Side chains at the interface of a minibinder and an archaeal acylphosphatase

The starting design is an 89-residue helical minibinder that sits against strands and loops of its target, an acylphosphatase from Archaea. All structures and effects on binding described here are computed, so they are plausible estimates and not measurements.

Target sequence: MKKAIRLFIQGTVQGIFFRQFIKEHAEKNKVAGFLRNLEDGRVEIFLEGNTENVDAMAAVCRRGPSHSNIRNVEEKPERLQDFKEFKIFNF

Starting design: SKYEKARRQFRRAMSKLSEEDRKIVLEVLRKMVKFLKENGKKAEDLTLEEVLKLVPEKDRKRFLEIKKKIMSIMSPQDFANVLEELMNQ

Predicted starting complex, target first:
């Protein structure tokens, strides 16, 4: 069974290391979707895939890499969008 | 199709804007397509910095508010697909 979720993360999360960390783990967990920086300093992450994989990936996002300072994570359920891979968008 | 979904989401996003804001979006969209074609660049690789250079300085704050509204409705992949389809016309 598949699910999709959207995360909004506040913290020291807009750097290259954070984005690479998330993308690498999304690929390892076989989760598709995207990451983009928001103008208010948050990061938006869309995760889609098998429920177990999405749940594992969400936990990764909540922890972040060791040098990140994550202050808040908002999670919302979403409809499946049929993403084929995990992408970083810079727009 | 990915283009049909993208067009539907774009139409929905545009319907939430004033007529004047829609004109701004369409003008900037034309410039984005031209920029992407001229630089041989994929739509999904477009950056905000590149787009802001296409927007007159006086309009940048307004454009960012419009972008926020549009992206609350369209995924960045949907938006990239709109650009991609326009590049193929």
């Amino acid at each position: 069974m598949k699910k999709a979720i959207r995360l909004f993360i506040q913290g020291t999360v807009q750097g290259i290391f954070f984005r690479q960390f998330i993308k690498e783990h999304a690929e390892k967990n076989k989760v598709a979707g995207f990451l983009r920086n928001l103008e208010d300093g948050r990061v938006e992450i869309f995760l889609e895939g098998n429920t177990e994989n999405v749940d594992a990936m969400a936990a990764v996002c909540r922890r972040g890499p060791s040098h990140s300072n994550i202050r808040n994570v908002e999670e919302k359920p979403e409809r499946l969008q049929d993403f084929k891979e995990f992408k970083i968008f810079n727009f | 199709s990915k283009y049909e979904k993208a067009r539907r989401q774009f139409r929905r996003a545009m319907s939430k804007l004033s007529e004047e804001d829609r004109k701004i979006v369409l003008e900037v969209l034309r410039k984005m397509v031209k920029f992407l074609k001229e630089n041989g660049k994929k739509a999904e690789d477009l950056t905000l910095e590149e787009v802001l250079k296409l927007v007159p300085e006086k309009d940048r704050k307004r454009f960012l508010e419009i972008k926020k509204k549009i992206m609350s409705i369209m995924s960045p992949q949907d938006f990239a697909n709109v650009l991609e389809e326009l590049m193929n016309q």

The binder gathers Met32, Leu48, Val51, Lys67, Met71 and Phe79 around the target's C-terminal residue, Phe91. Binder Thr47 rests against target Asn90, whose backbone hydrogen-bonds to that of binder Leu48. In helix 5, binder Pro76 lies against target Phe34, Arg36 and Phe89, while binder Gln77 meets target Phe83 and Phe89 and hydrogen-bonds to target Lys87.

Binder Lys5 hydrogen-bonds to target Gln81, and binder Glu44 forms a salt bridge with target Lys87. Binder Lys67 forms another with target Glu39, close to the like charge of target Arg36. Each new design is made from, and compared with, the best so far, called the parent. All substitutions are in the binder.

Changing lysine 5 to tyrosine and phenylalanine 79 to methionine is expected to hurt badly. In the parent, these residues bond to target Gln81 and contact target Phe91, respectively. The variant cannot be placed reliably on the target, so its contacts are unknown and either substitution could be responsible.

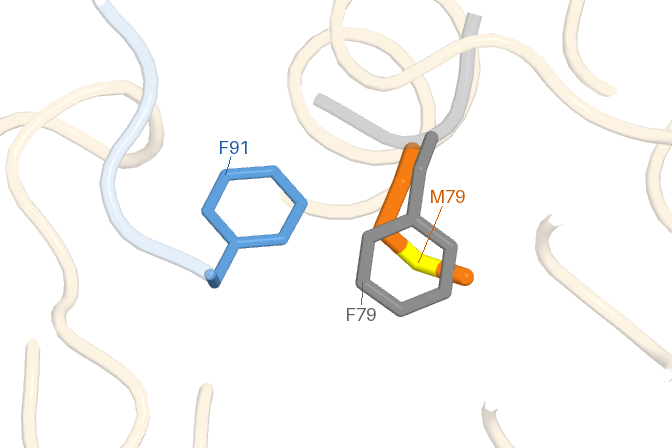
Phenylalanine 79 to methionine, with the old side chain in gray, the new one in orange and target Phe91 in blue. Dashes in these pictures mark polar contacts in a single prediction; a bond that most other predictions lack is treated as absent in the text.

Proline 76 to serine with phenylalanine 79 to histidine is expected to hurt greatly. No dependable binding mode emerges. Both substitutions put more polar groups where helix 5 meets target Phe34, Phe89 and Phe91, which may suit that oily surface poorly.

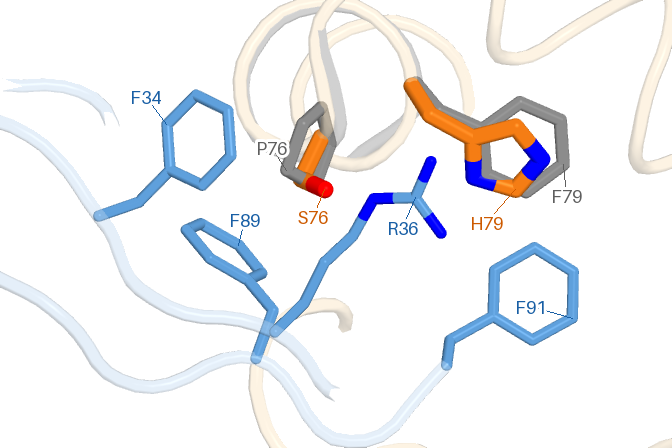
Proline 76 to serine and phenylalanine 79 to histidine, overlaid on the parent's pose by target Phe34, Arg36, Phe89 and Phe91.

Pairing leucine 48 to isoleucine with phenylalanine 79 to leucine is expected to help. Position 48, in helix 3, keeps its backbone hydrogen bond to target Asn90, and both new side chains still contact target Phe91. These nonpolar shapes may fit the ring better, though the unchanged contacts do not explain the gain. This design becomes the parent.

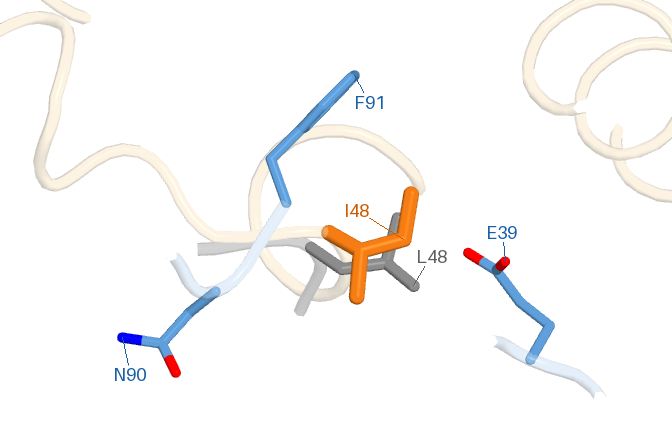
Leucine 48 to isoleucine beside target Glu39, Asn90 and Phe91.

Leucine 29 to isoleucine with alanine 43 to glycine is expected to make little difference. Neither position, one in helix 2 and one in a loop, touches the target consistently before or after. The parent stays.

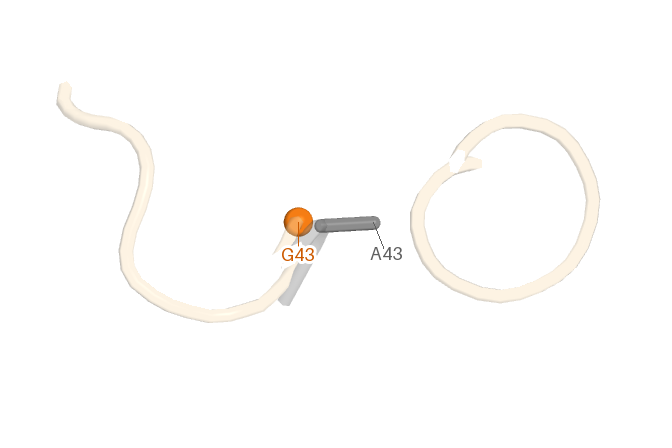
Alanine 43 to glycine, with no target residue near enough to draw.

When serine 75 to glutamate accompanies glutamine 77 to aspartate, the pair is expected to hurt severely. The parent's loop residue Ser75 only grazes target Phe34 and Phe83, but its Gln77 lies against target Phe83 and Phe89 and bonds to target Lys87. The variant's placement is uncertain. Acidic groups are costly to strip of water, and may be unwelcome beside these rings even with a lysine nearby.

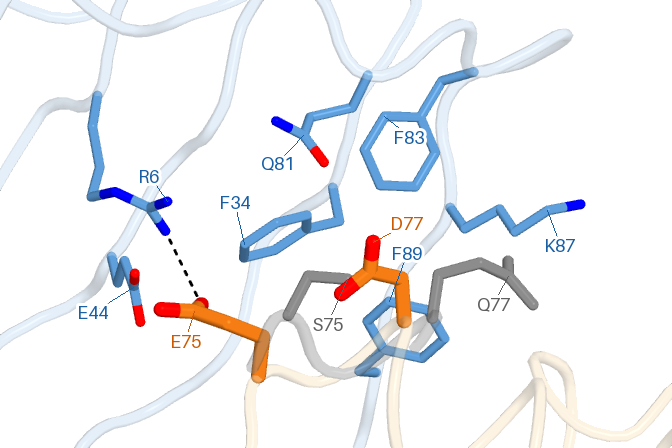
Glutamine 77 to aspartate and serine 75 to glutamate near target Phe34, Phe83, Lys87 and Phe89.

Valine 51 to arginine plus serine 75 to methionine is expected to hurt. Binder Arg51 still meets target Phe91, adding a salt bridge to target Glu39 and a hydrogen bond to the backbone of target Asn90. Binder Met75 reaches target Arg6, Phe34, Phe46 and Gln81, and binder Lys67, Ala80 and Leu83 gain interactions with target Phe91. However, binder Lys5 loses its bond to target Gln81, and target Asn90 loses both its contact with binder Thr47 and its backbone bond to binder Ile48. The new contacts apparently fail to repay those displaced.

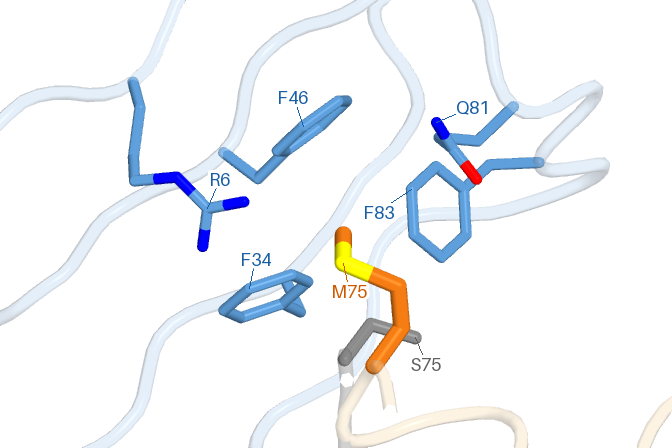
Serine 75 to methionine among target Arg6, Phe34, Phe46, Gln81 and Phe83.

Changing lysine 5 to serine and lysine 67 to isoleucine is expected to hurt a great deal. The variant has no trustworthy placement. Serine may be too short to reach target Gln81, and isoleucine in helix 4 cannot supply the salt bridge to target Glu39.

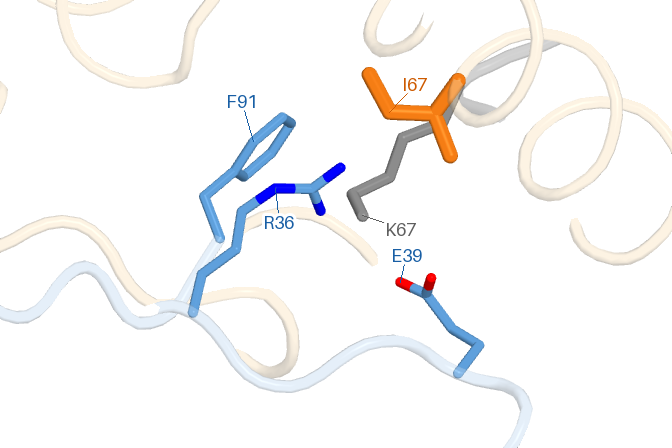
Lysine 67 to isoleucine, overlaid on the parent's pose by target Arg36, Glu39 and Phe91.

Leucine 64 to methionine and lysine 67 to arginine, both in helix 4, are together expected to hurt sharply. In the parent, Leu64 skims target Glu39 and Lys67 pairs with it, while the variant's contacts cannot be assigned. Keeping the positive charge is not enough here. Arginine's broader tip might sit poorly near target Arg36, but the methionine could also be responsible.

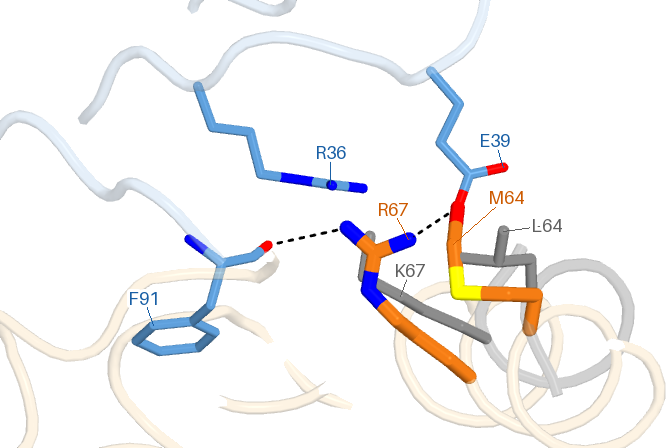
Lysine 67 to arginine and leucine 64 to methionine near target Arg36, Glu39 and Phe91.

Lysine 5 to glutamine with lysine 67 to leucine is expected to hurt badly. Again no clear pose emerges. Glutamine can hydrogen-bond and leucine avoids repelling target Arg36, but these features seem not to offset giving up both lysines, including the partner of target Glu39.

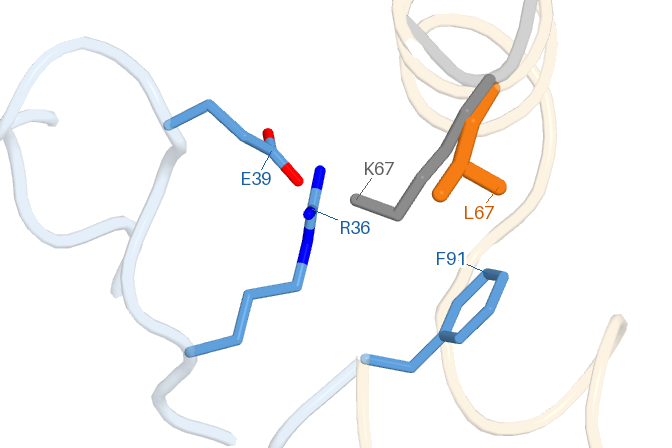
Lysine 67 to leucine, overlaid on the parent's pose by target Arg36, Glu39 and Phe91.

With isoleucine 48 to leucine and valine 51 to leucine, binding is expected to stay about the same. Binder Leu48 keeps the backbone bond to target Asn90 but leans on target Glu39 instead of Phe91. Binder positions 51 and 71 also lose contact with that ring, which suggests some latitude in the packing around it. The parent is retained.

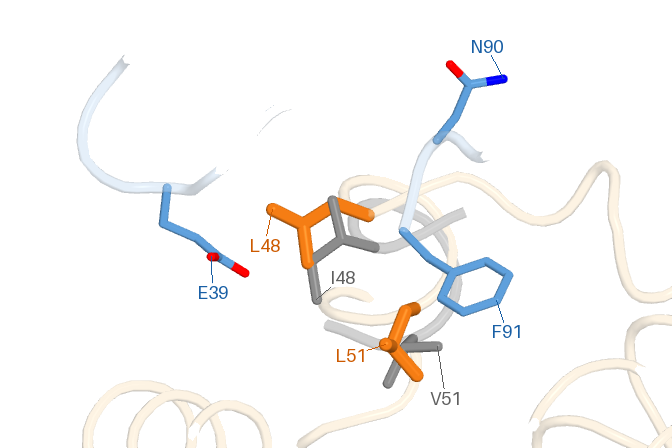
Isoleucine 48 to leucine and valine 51 to leucine beside target Glu39, Asn90 and Phe91.

Combining lysine 5 to histidine with isoleucine 48 to valine is expected to hurt. Histidine gives up the lysine's hydrogen bond and packing with target Gln81. Valine, one carbon smaller than isoleucine, keeps the backbone bond to target Asn90 but no longer rests on target Phe91. Either loss could matter.

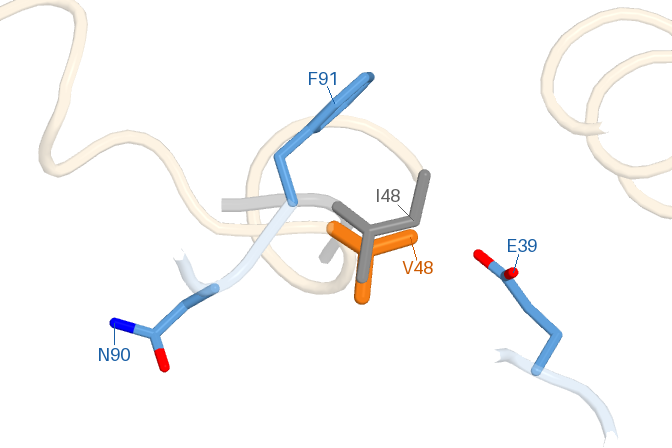
Isoleucine 48 to valine beside target Glu39, Asn90 and Phe91.

Threonine 47 to leucine with isoleucine 48 to lysine is expected to hurt greatly. In the parent, these neighbors hold target Asn90 and Phe91 where a binder loop enters helix 3. The variant finds no reliable seat, perhaps because a charge beside the ring or a bulkier loop residue disturbs the backbone pairing.

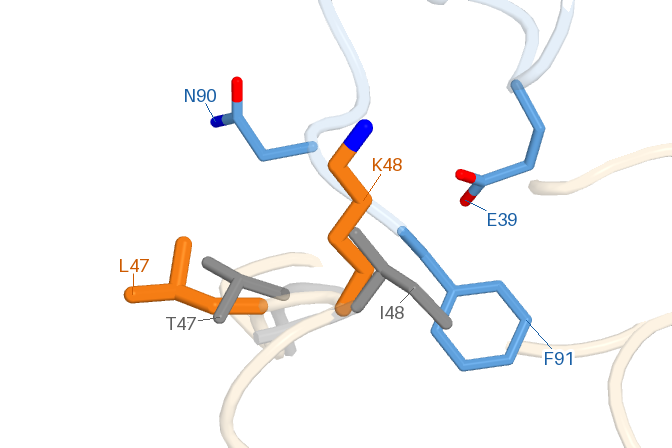
Isoleucine 48 to lysine and threonine 47 to leucine near target Glu39, Asn90 and Phe91.

Together, serine 75 to arginine and alanine 80 to methionine are expected to hurt severely. The parent's Ser75 brushes target Phe34 and Phe83, and its Ala80 has no lasting contact. Two long side chains might crowd the approach of helix 5, though there is no dependable pose to confirm this.

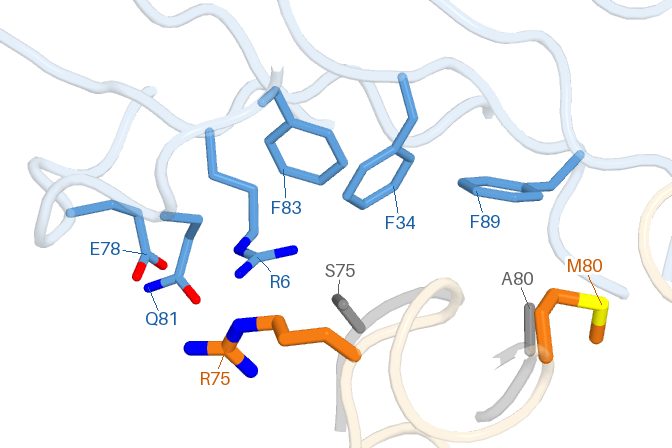
Serine 75 to arginine and alanine 80 to methionine near target Arg6, Phe34, Phe83 and Phe89.

Alanine 43 to glycine with alanine 80 to valine is expected to help. Neither alanine touches the target consistently, whereas binder Val80 settles against target Phe89 and Phe91, and binder Gly43 grazes the latter. Binder Met71 loses its contact with that ring. A compact branched side chain plausibly fills space beside the two phenylalanines, although valine is never tried alone. Both substitutions pass into the new parent.

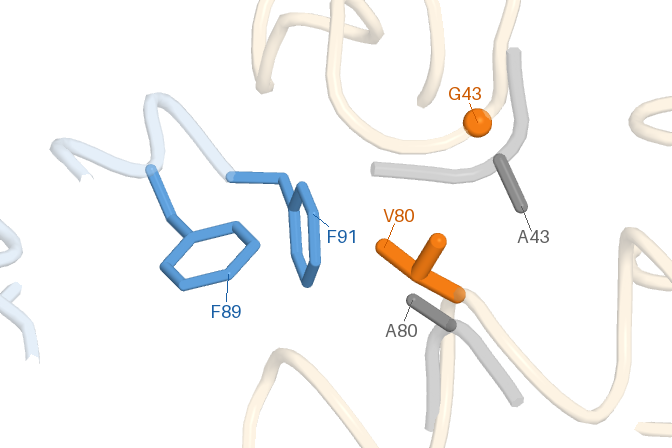
Alanine 80 to valine and alanine 43 to glycine with target Phe89 and Phe91.

In helix 2, leucine 29 to isoleucine with methionine 32 to isoleucine is expected to help. Binder Met32 no longer has a steady target contact in this parent, and neither do Leu29 or the new isoleucines. The contacts therefore offer no explanation, though altered packing within the binder is possible. This design becomes the parent.

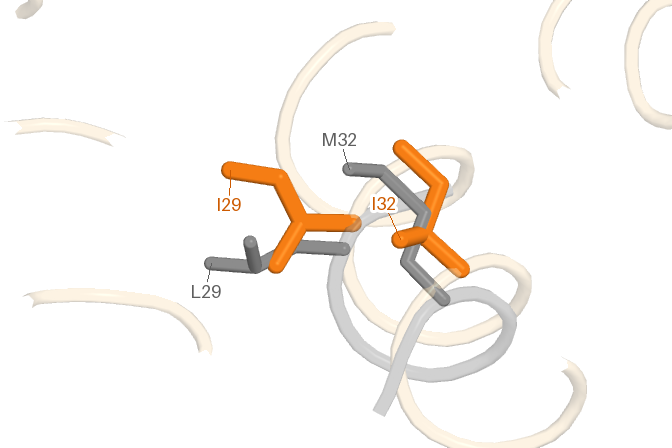
Leucine 29 to isoleucine and methionine 32 to isoleucine, with no target residue near enough to draw.

Changing isoleucine 48 to tyrosine and lysine 67 to isoleucine is expected to hurt badly. These positions provide the parent's backbone bond to target Asn90 and its salt bridge to target Glu39. The variant's pose is unresolved, but isoleucine cannot make the bridge, and a large ring may obstruct the backbone bond.

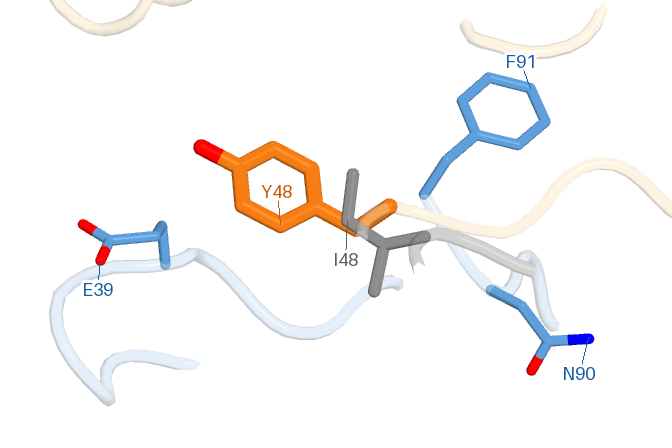
Isoleucine 48 to tyrosine beside target Glu39, Asn90 and Phe91.

Leucine 46 to arginine plus leucine 64 to tyrosine is expected to hurt a great deal. The parent's loop residue Leu46 lightly touches target Asn90 and Phe91, and its Leu64 now rests on target Glu39. The variant cannot be placed with confidence. Added charge or bulk may upset the packing near the target's tail.

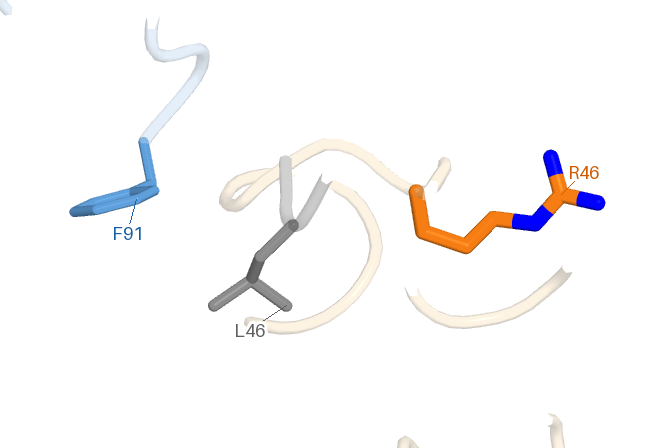
Leucine 46 to arginine, overlaid on the parent's pose by target Phe91.

Glycine 43 to lysine with proline 76 to tyrosine is expected to hurt greatly. In the parent, Gly43 just reaches target Phe91, while Pro76 nestles among target Phe34, Phe89 and Phe91. The variant has no reliable pose. Tyrosine may be too large for the proline's site, or lysine may reshape the loop.

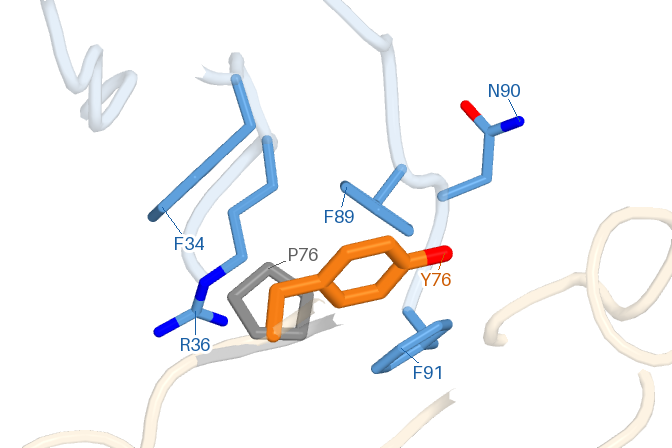
Proline 76 to tyrosine, overlaid on the parent's pose by target Phe34, Arg36, Phe89, Asn90 and Phe91.

The best design overall carries leucine 29 to isoleucine, methionine 32 to isoleucine, alanine 43 to glycine, leucine 48 to isoleucine, phenylalanine 79 to leucine and alanine 80 to valine. Together these are expected to help greatly relative to the start, and the interface is predicted with confidence.

Best design: SKYEKARRQFRRAMSKLSEEDRKIVLEVIRKIVKFLKENGKKGEDLTIEEVLKLVPEKDRKRFLEIKKKIMSIMSPQDLVNVLEELMNQ

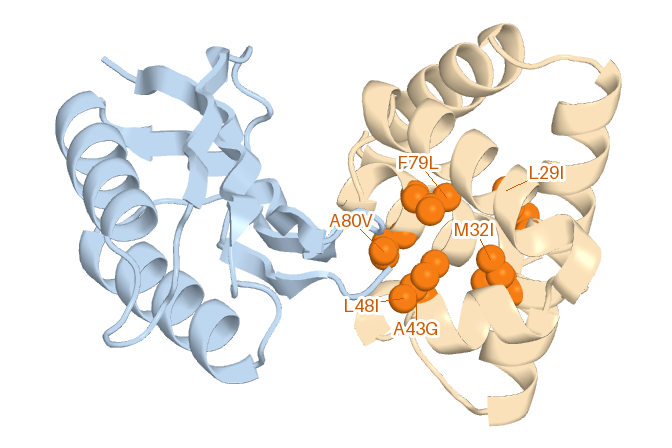
The whole complex, with the target pale blue, the binder pale orange and side chains that differ from the start as orange spheres.

The predictions favor a nonpolar surface fitted to target Phe34, Phe89 and Phe91. On the binder, that means compact proline at 76 and aliphatic leucine and valine at 79 and 80, with Met71 lying against target Arg36 and Phe91 in the best design. They also favor holding target Asn90 with binder Thr47 and a backbone hydrogen bond from isoleucine or leucine at 48. Binder Ile29, Ile32 and Gly43 accompany predicted gains with little or no direct contact.

Among polar contacts, the favored designs keep binder Lys67 with target Glu39, binder Lys5 with target Gln81, and binder Glu44 and Gln77 with target Lys87. Since substitutions come in pairs, warnings about single positions remain inferences. Within that limit, the predictions argue against replacing binder Lys5, Lys67 or Pro76, placing charge at 46, 48 or 77, putting large rings at 48 or 64, lengthening the side chain at 75, and adding contacts at the expense of the backbone bond to target Asn90.